# A nanobody against an Escherichia FaeA/PapI family regulator

The surface covered by this nanobody was mostly helical, a stretch of hydrophobic side chains bordered by acidic ones, with the target's N-terminal segment along one edge. The target was a FaeA/PapI family transcriptional regulator from Escherichia. All structures and binding effects described here came from computation, and none was measured.

Target sequence: MWKEENTGADICERILLWMVHQRFQYGKIFLRIQNIASAMNMTAREVREYLDILLLSGAVGCTPFSPGASELWFITESVSDFICSGRADECDL

Starting nanobody: QVQLVESGGGLVQAGGSLRLSCAASGFSISYDVMAWYRQAPGKEREWVAAINSNGGDARYADSVKGRFTISRDNAKNTVYLQMNSLKPEDTAVYYCNVFRFEGFLSGSEYWGQGTQVTVSA

The predicted pose of the binder on its target:
């Protein structure tokens, strides 16, 4: 009863893991929403819902809105610290 | 036992307002992202709004921006959706939802049973 369905939470986890992978495997700190959407096989509109939820959870940040500028999304320092905890030899930033 | 119970739905004419409430019991919402979703007949469930754990930030679907406001009162373990300037296309069952993230990479959800909102022309 506490948990009914985790489909939205599972999507959030998949997005965050992909962003973490981009940061630590390829050094990509800032990611365009279009690239995130493509990686998730979703439209930008669909992925925006989950990025906003992740932002509200403190897992990701977004550059301030500016007309005509692309949104850039990034994992927060809290997430990078969490991932690197106890795994210093795997964090080559 | 854990429950989310929505209330405040009803029939209202276009241009009117309603305030939905979602009361949580059996757990504290103080650490969770809370959200509202809605589902109209024959359509997929769609996200409406979400709010962070302390109420300091909120996000909205484009279709409701400027008309709807999500808020929370953690002392009352309750989340609200103030709906203004209602349109017939806002007619749906509205669901409260909790997102609980443990350690960023593990999340779970729980849903209420919904409350009907009907907006007549």

Residues are numbered sequentially along each chain, without an antibody numbering scheme. Every mutation was made in the binder, and each variant was built on the best design so far and compared with it.

## CDR3 and the target's N-terminal edge

All told, the variant with Asp57→Asn and Glu109→Asn was predicted to bind far more weakly than the starting design. Binder Asp57 had rested against target Leu56, while Glu109 had hydrogen-bonded to the backbone of target Gly8 and Ala9. The variant could not be placed reliably, so neither mutation could be singled out, and both were dropped.

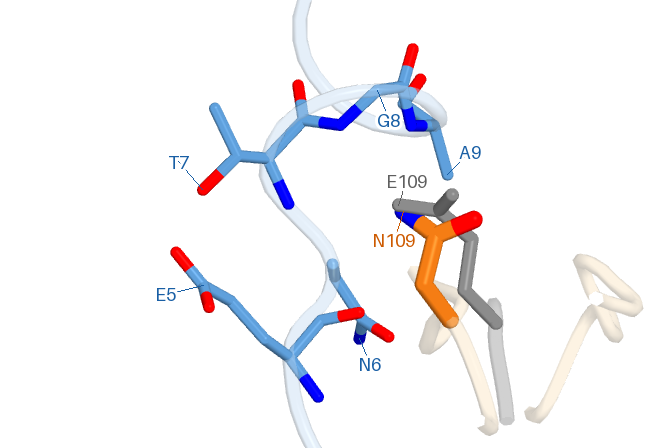
Glu109→Asn laid onto the earlier pose beside target Glu5 to Ala9, with the old side chain gray, the new one orange and target residues blue. Here and below, any dashes link polar atoms that lie close in one sampled model; a bond that most other predictions lack is treated as absent in the text.

Introducing Tyr31→Ser and Ser108→Lys increased the predicted affinity, and both were kept. Position 31 made no lasting contact in either form. Ser108 had grazed target Ala9, and the longer lysine also brushed Glu4 and Asn6. A positive charge plausibly suited this acidic edge, although the two mutations were not tested separately.

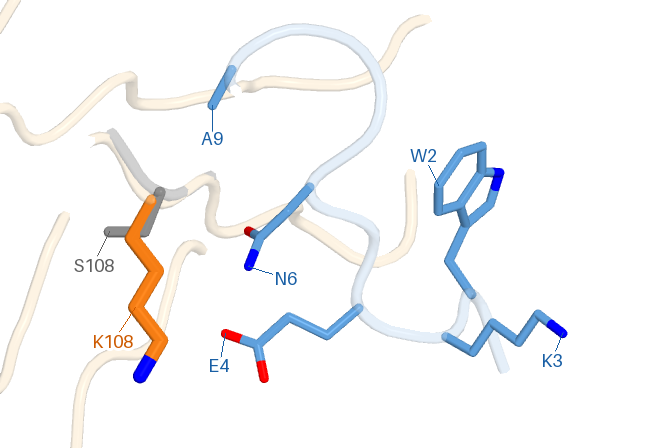
Ser108→Lys with target Trp2, Lys3, Glu4, Asn6 and Ala9.

Glu109→Gln was expected to improve binding and was carried forward. Glutamine retained the hydrogen bonds to the backbone of target Gly8 and Ala9, and its own backbone still bonded to Asn6, though the bond to Thr7 disappeared. Binder Lys108 now formed a salt bridge with target Glu4. The likely advantage was shedding a negative charge near target Glu4 and Glu5 while keeping the same reach.

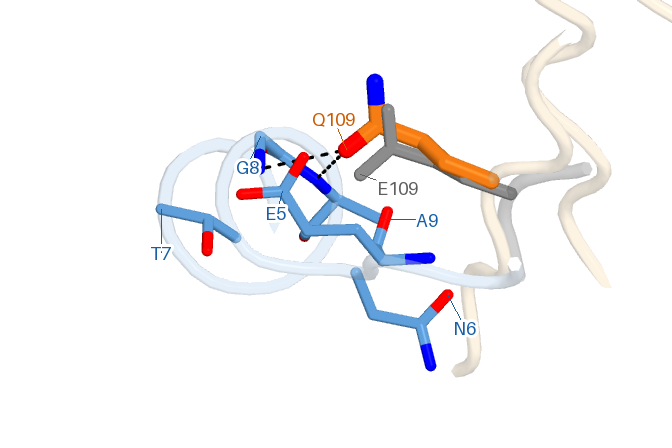
Glu109→Gln with target Glu5 to Ala9.

## The central helices and their borders

Val33→Ile appeared highly detrimental to modelled binding and was discarded. This CDR1 valine had nestled against target Leu56 and Ser57, whereas isoleucine found no consistent partner. The binder shifted, and its Phe99 lost touch with target Ala9. There may have been no room for even one extra carbon.

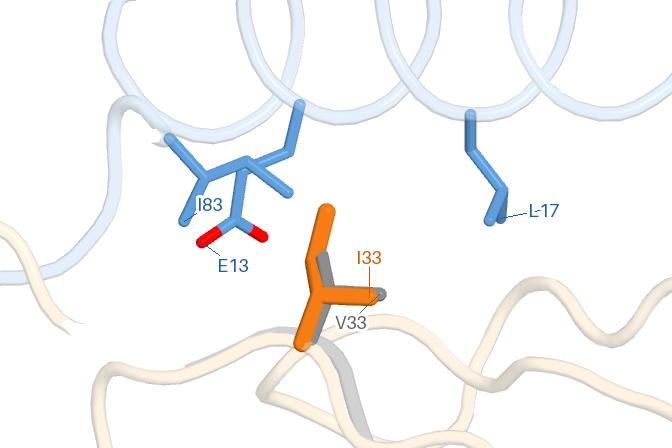
Val33→Ile, with the old binder laid onto the new pose, and target Glu13, Leu17 and Ile83.

For Lys108→Asp with Gln109→Glu, the computed outlook was strongly negative, and the pair was dropped. Glu109 kept the hydrogen bonds, but the salt bridge from position 108 to target Glu4 vanished. Binder Arg45 and Trp111 also let go of target Glu5. Placing two acids beside an acidic segment probably pushed it away.

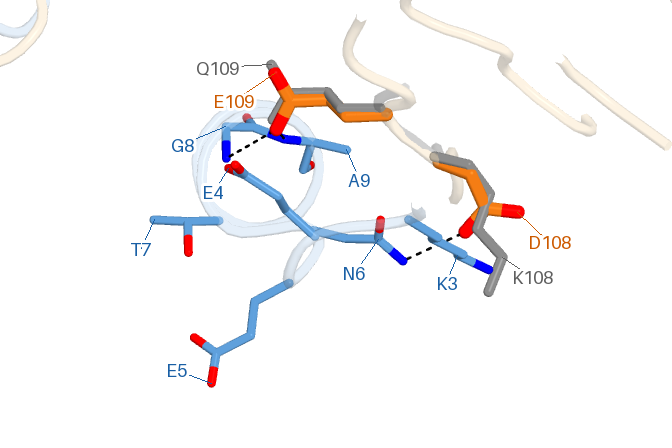
Lys108→Asp and Gln109→Glu with target Lys3 to Ala9.

The Phe99→His variant was predicted to leave the binder less able to bind, so phenylalanine stayed. Its ring had spanned target Gly8 and Ala9 on one helix and Ile53 on another. Histidine, smaller and more polar, reached only Ile53, which suggested that bridging the helices mattered.

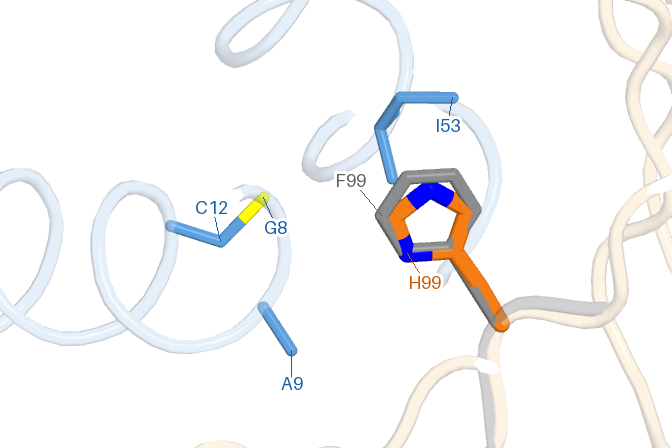
Phe99→His with target Gly8, Ala9, Cys12 and Ile53.

## CDR3 across the hydrophobic surface

Overall, the variant with Leu105→Phe and Tyr110→Arg bound more strongly in the prediction and became the best design so far. Leu105 had touched target Leu16 and Leu17, and phenylalanine extended this to Val20, Phe82 and Ile83. Arg110 gave up the tyrosine's contacts with target Trp2 and Glu4, and the Lys108 salt bridge was also lost. Fuller coverage of the hydrophobic patch was a plausible source of the gain, but neither mutation was tested alone.

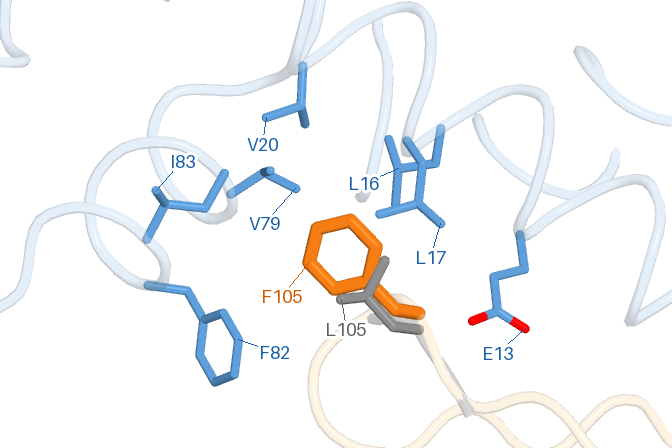
Leu105→Phe with target Leu16, Leu17, Val20, Phe82 and Ile83.

Making Phe99→Leu and Arg110→Tyr together lowered the computed affinity, and neither was kept. Like histidine, leucine held target Ile53 but missed Gly8 and Ala9, hinting that hydrophobicity without enough reach was insufficient. Position 110 had no stable partner before or after.

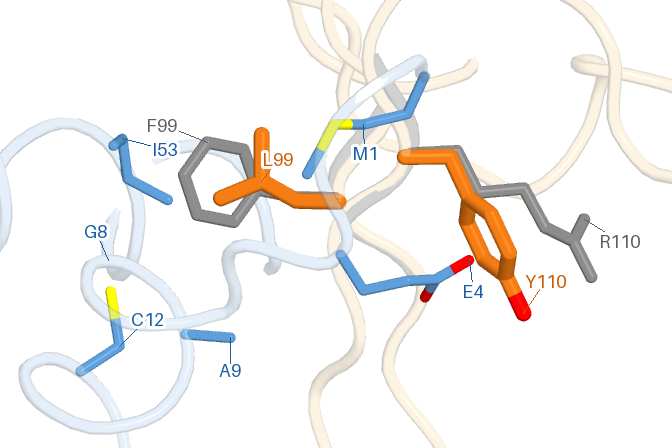
Phe99→Leu and Arg110→Tyr with target Met1, Glu4, Gly8, Ala9, Cys12 and Ile53.

Ala50→Lys with Gly103→Met was expected to weaken binding greatly and was rejected. Binder Ala50 had only skimmed target Ile53 and Leu56, and Gly103 had skimmed Phe82. No dependable binding arrangement emerged for the variant. Long side chains might have crowded either site, or the loop might have needed glycine's flexibility.

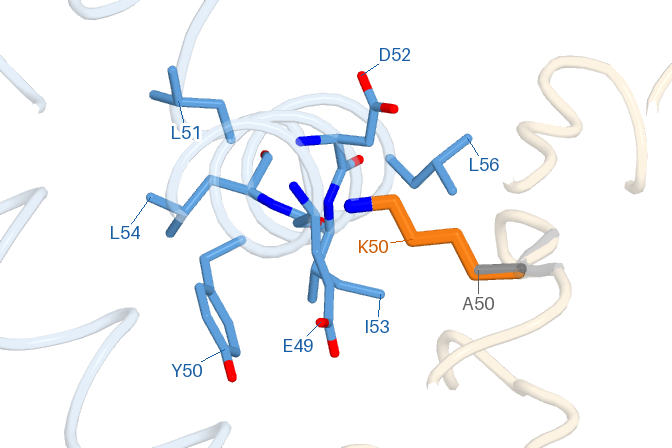
Ala50→Lys laid onto the earlier pose beside target Glu49 to Leu54 and Leu56.

Phe99→Trp with Phe104→Tyr appeared inconsequential for predicted binding and was not adopted. Tryptophan preserved the bridge between helices and added target Cys12 and Tyr50. Tyr104 kept the contacts with target Ala59, Ser78, Val79 and Phe82 and added Gly58. However, binder Gln109 lost its hydrogen bond to target Ala9 and some close contact nearby, so gains and losses may have cancelled.

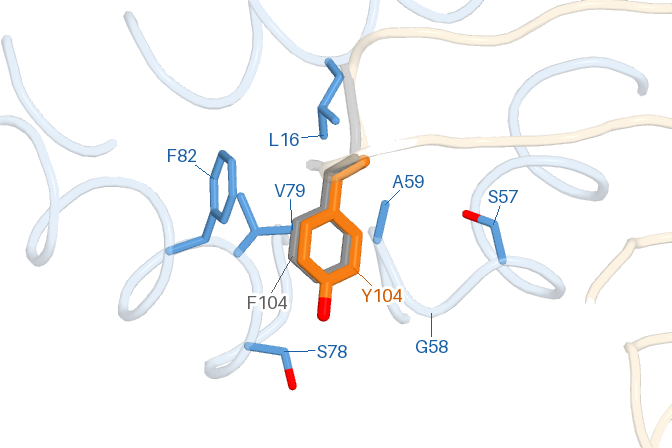
Phe104→Tyr with target Ser57, Gly58, Ala59, Ser78, Val79 and Phe82.

The predicted outlook for Gln109→Thr was negative, and glutamine remained. Threonine bonded to the backbone of target Glu5 instead of Gly8 and Ala9, presumably because it was too short to serve the start of that helix. New bonds from binder Trp111 and Gln113 to the target's N-terminal backbone did not make up the difference.

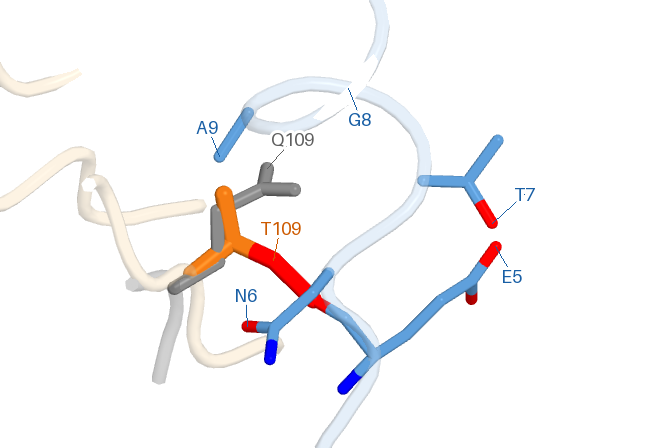
Gln109→Thr with target Glu5 to Ala9.

The variant with Phe99→Leu and Gly103→Thr was modelled as much less able to bind and was set aside. The binder moved, with Leu99 lying against target Ile53, Leu56 and Ser57, and Thr103 engaging nothing consistently. The hydrogen bond from binder Tyr37 to target Glu49 broke. Binder Asp62 gained a salt bridge to target Arg45 but also approached the like-charged Glu49. Since the earlier Leu99 variant had suffered less, replacing Gly103 may have added to the damage.

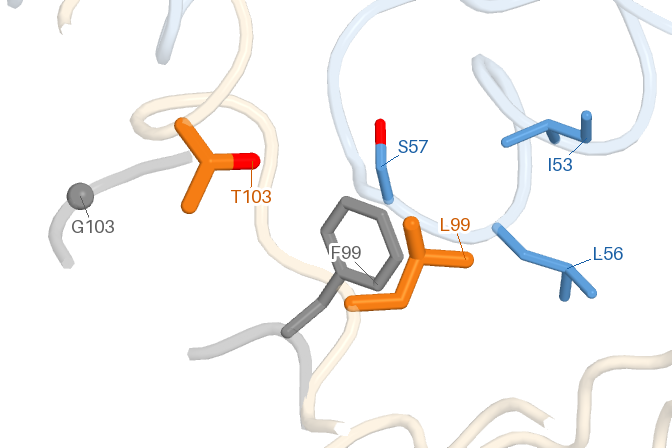
Phe99→Leu and Gly103→Thr, with the old binder laid onto the new pose, and target Ile53, Leu56 and Ser57.

## CDR2 and CDR3 on either side of the site

All told, the Ala58→Gly variant was computed to bind about the same, so alanine stayed. Both residues only brushed target Leu56, suggesting that the methyl group contributed little.

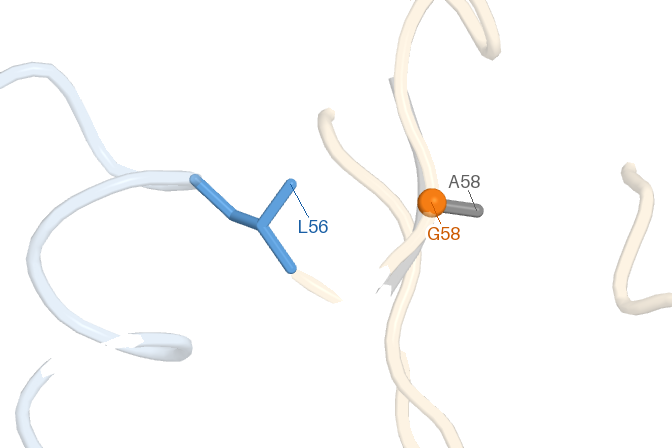
Ala58→Gly with target Leu56.

Introducing Phe101→Thr and Gln109→Tyr sharply decreased the predicted affinity, and both were discarded. Phe101 had joined target Cys12 to Ile53 and Ser57, a span that threonine would be unlikely to cover. Tyrosine also replaced the amide that had bonded to the target's backbone. With no trustworthy structure for the variant, either change could have been responsible.

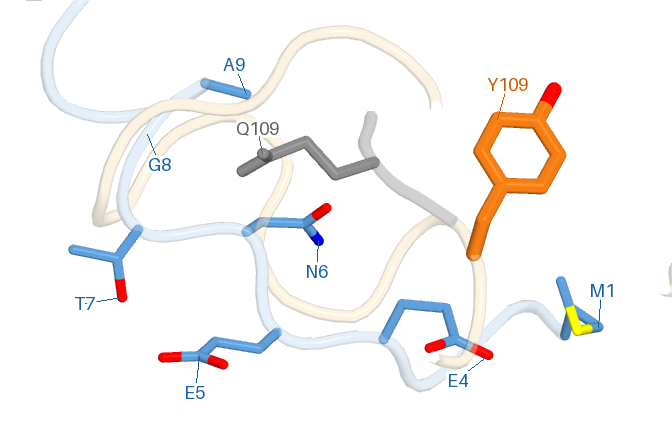
Gln109→Tyr laid onto the earlier pose beside target Met1 and Glu4 to Ala9.

Gln109→Asp with Arg110→Tyr was expected to weaken binding severely and was not retained. Aspartate still bonded to the backbone of target Ala9, but the bonds to Asn6 and Gly8 were gone. Position 110 again stayed out of regular contact. A shorter reach at 109 and a more negative loop facing an acidic edge were both reasonable explanations.

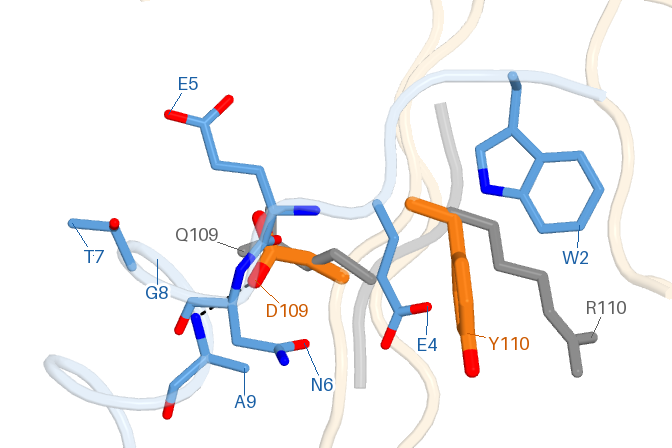
Gln109→Asp and Arg110→Tyr with target Trp2 and Glu4 to Ala9.

## Around target Asp52 and Leu56

Arg59→Ser with Arg110→Asn appeared very harmful to computed binding and was dropped. Binder Arg59 had formed a salt bridge with target Asp52 while lying along Leu55 and Leu56. Serine offered neither that charge nor that length. The variant's placement was uncertain, and a cost from removing Arg110 could not be excluded.

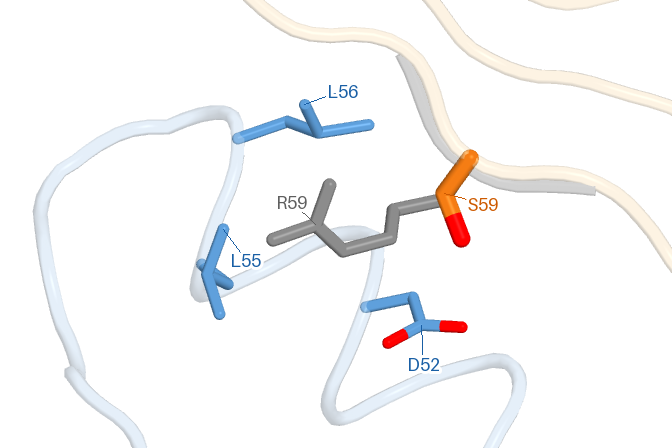
Arg59→Ser laid onto the earlier pose beside target Asp52, Leu55 and Leu56.

For Arg59→Tyr with Lys108→Ile, the modelled outlook was strongly negative, and the pair was rejected. Tyrosine supplied bulk but could not form a salt bridge with target Asp52. Lys108 had by then only grazed target Asn6 and Ala9, which made position 59 the likelier cause, though no reliable complex was available to check.

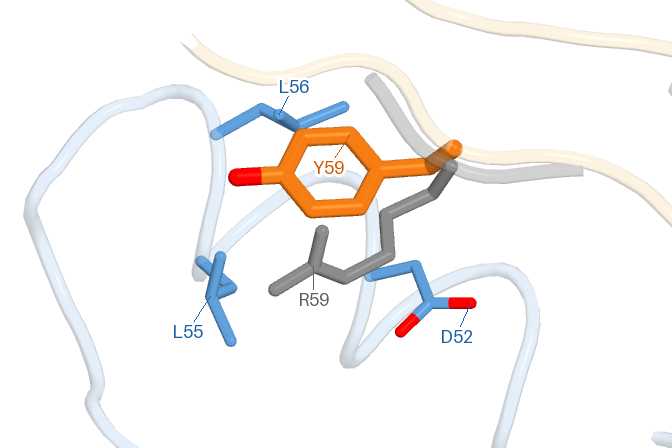
Arg59→Tyr laid onto the earlier pose beside target Asp52, Leu55 and Leu56.

The Asp57→Ile variant was predicted to leave the binder about as able to bind, and it was not taken up. Both side chains leaned on target Leu56. This tolerance hinted that Asn109 had been the greater problem in the first variant, although a different residue had replaced Asp57 there.

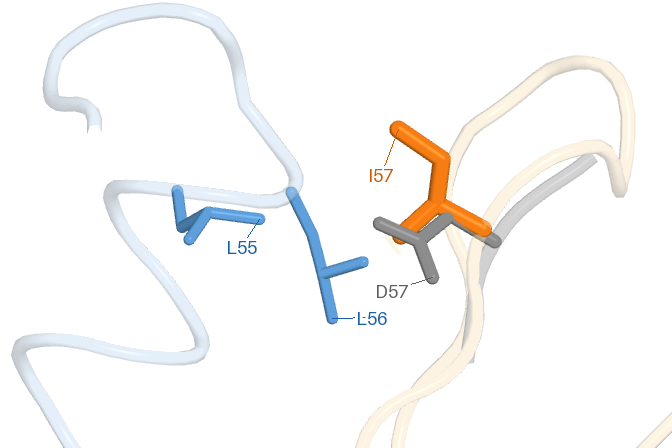
Asp57→Ile with target Leu55 and Leu56.

Overall, the variant with Ala50→Val and Arg59→His was predicted to bind far more weakly and was discarded. It too lacked a credible placement. Valine added bulk near target Ile53 and Leu56, while histidine, shorter than arginine and mostly neutral, was a poor substitute opposite target Asp52. Either could have contributed.

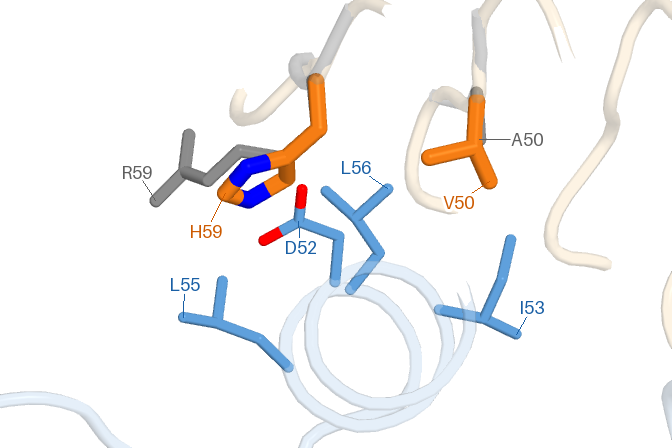
Ala50→Val and Arg59→His laid onto the earlier pose beside target Asp52, Ile53, Leu55 and Leu56.

## The complete interface

The best design overall carried Tyr31→Ser, Leu105→Phe, Ser108→Lys, Glu109→Gln and Tyr110→Arg. It was predicted to bind far better than the starting nanobody, and its interface was modelled with confidence.

Final nanobody: QVQLVESGGGLVQAGGSLRLSCAASGFSISSDVMAWYRQAPGKEREWVAAINSNGGDARYADSVKGRFTISRDNAKNTVYLQMNSLKPEDTAVYYCNVFRFEGFFSGKQRWGQGTQVTVSA

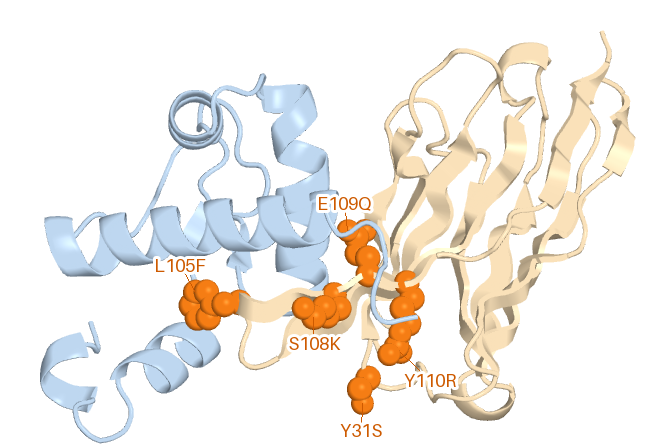
The whole final complex, with the target pale blue, the binder pale orange and the side chains that differ from the start as orange spheres.

## What this target wants from a binder

The predictions favored large aromatic side chains in CDR3. Binder Phe99 and Phe101 bridged the helices bearing target Ala9 and Ile53, while Phe104 and Phe105 covered the hydrophobic patch around target Leu16, Val79 and Phe82. At 109 they favored glutamine, which was neutral and long enough to bond to the backbone of target Gly8 and Ala9. Its introduction was the only improvement traced to a single mutation.

They also favored positive charge facing the target's acids. Binder Arg59 paired with target Asp52, and every variant lacking it fared far worse, though each carried a second mutation. The framework contributed too, with binder Arg45 and Trp111 holding target Glu5, and Tyr37 and Trp47 meeting target Glu49.

The changes to avoid, according to the predictions, were acids at binder positions 108 and 109, smaller side chains at 99 or 109, and extra bulk at Val33. Paired mutations also cautioned, less firmly, against shrinking Phe101 or enlarging Ala50 and Gly103. Binder positions 57 and 58 tolerated the single changes tried, but showed no predicted gain.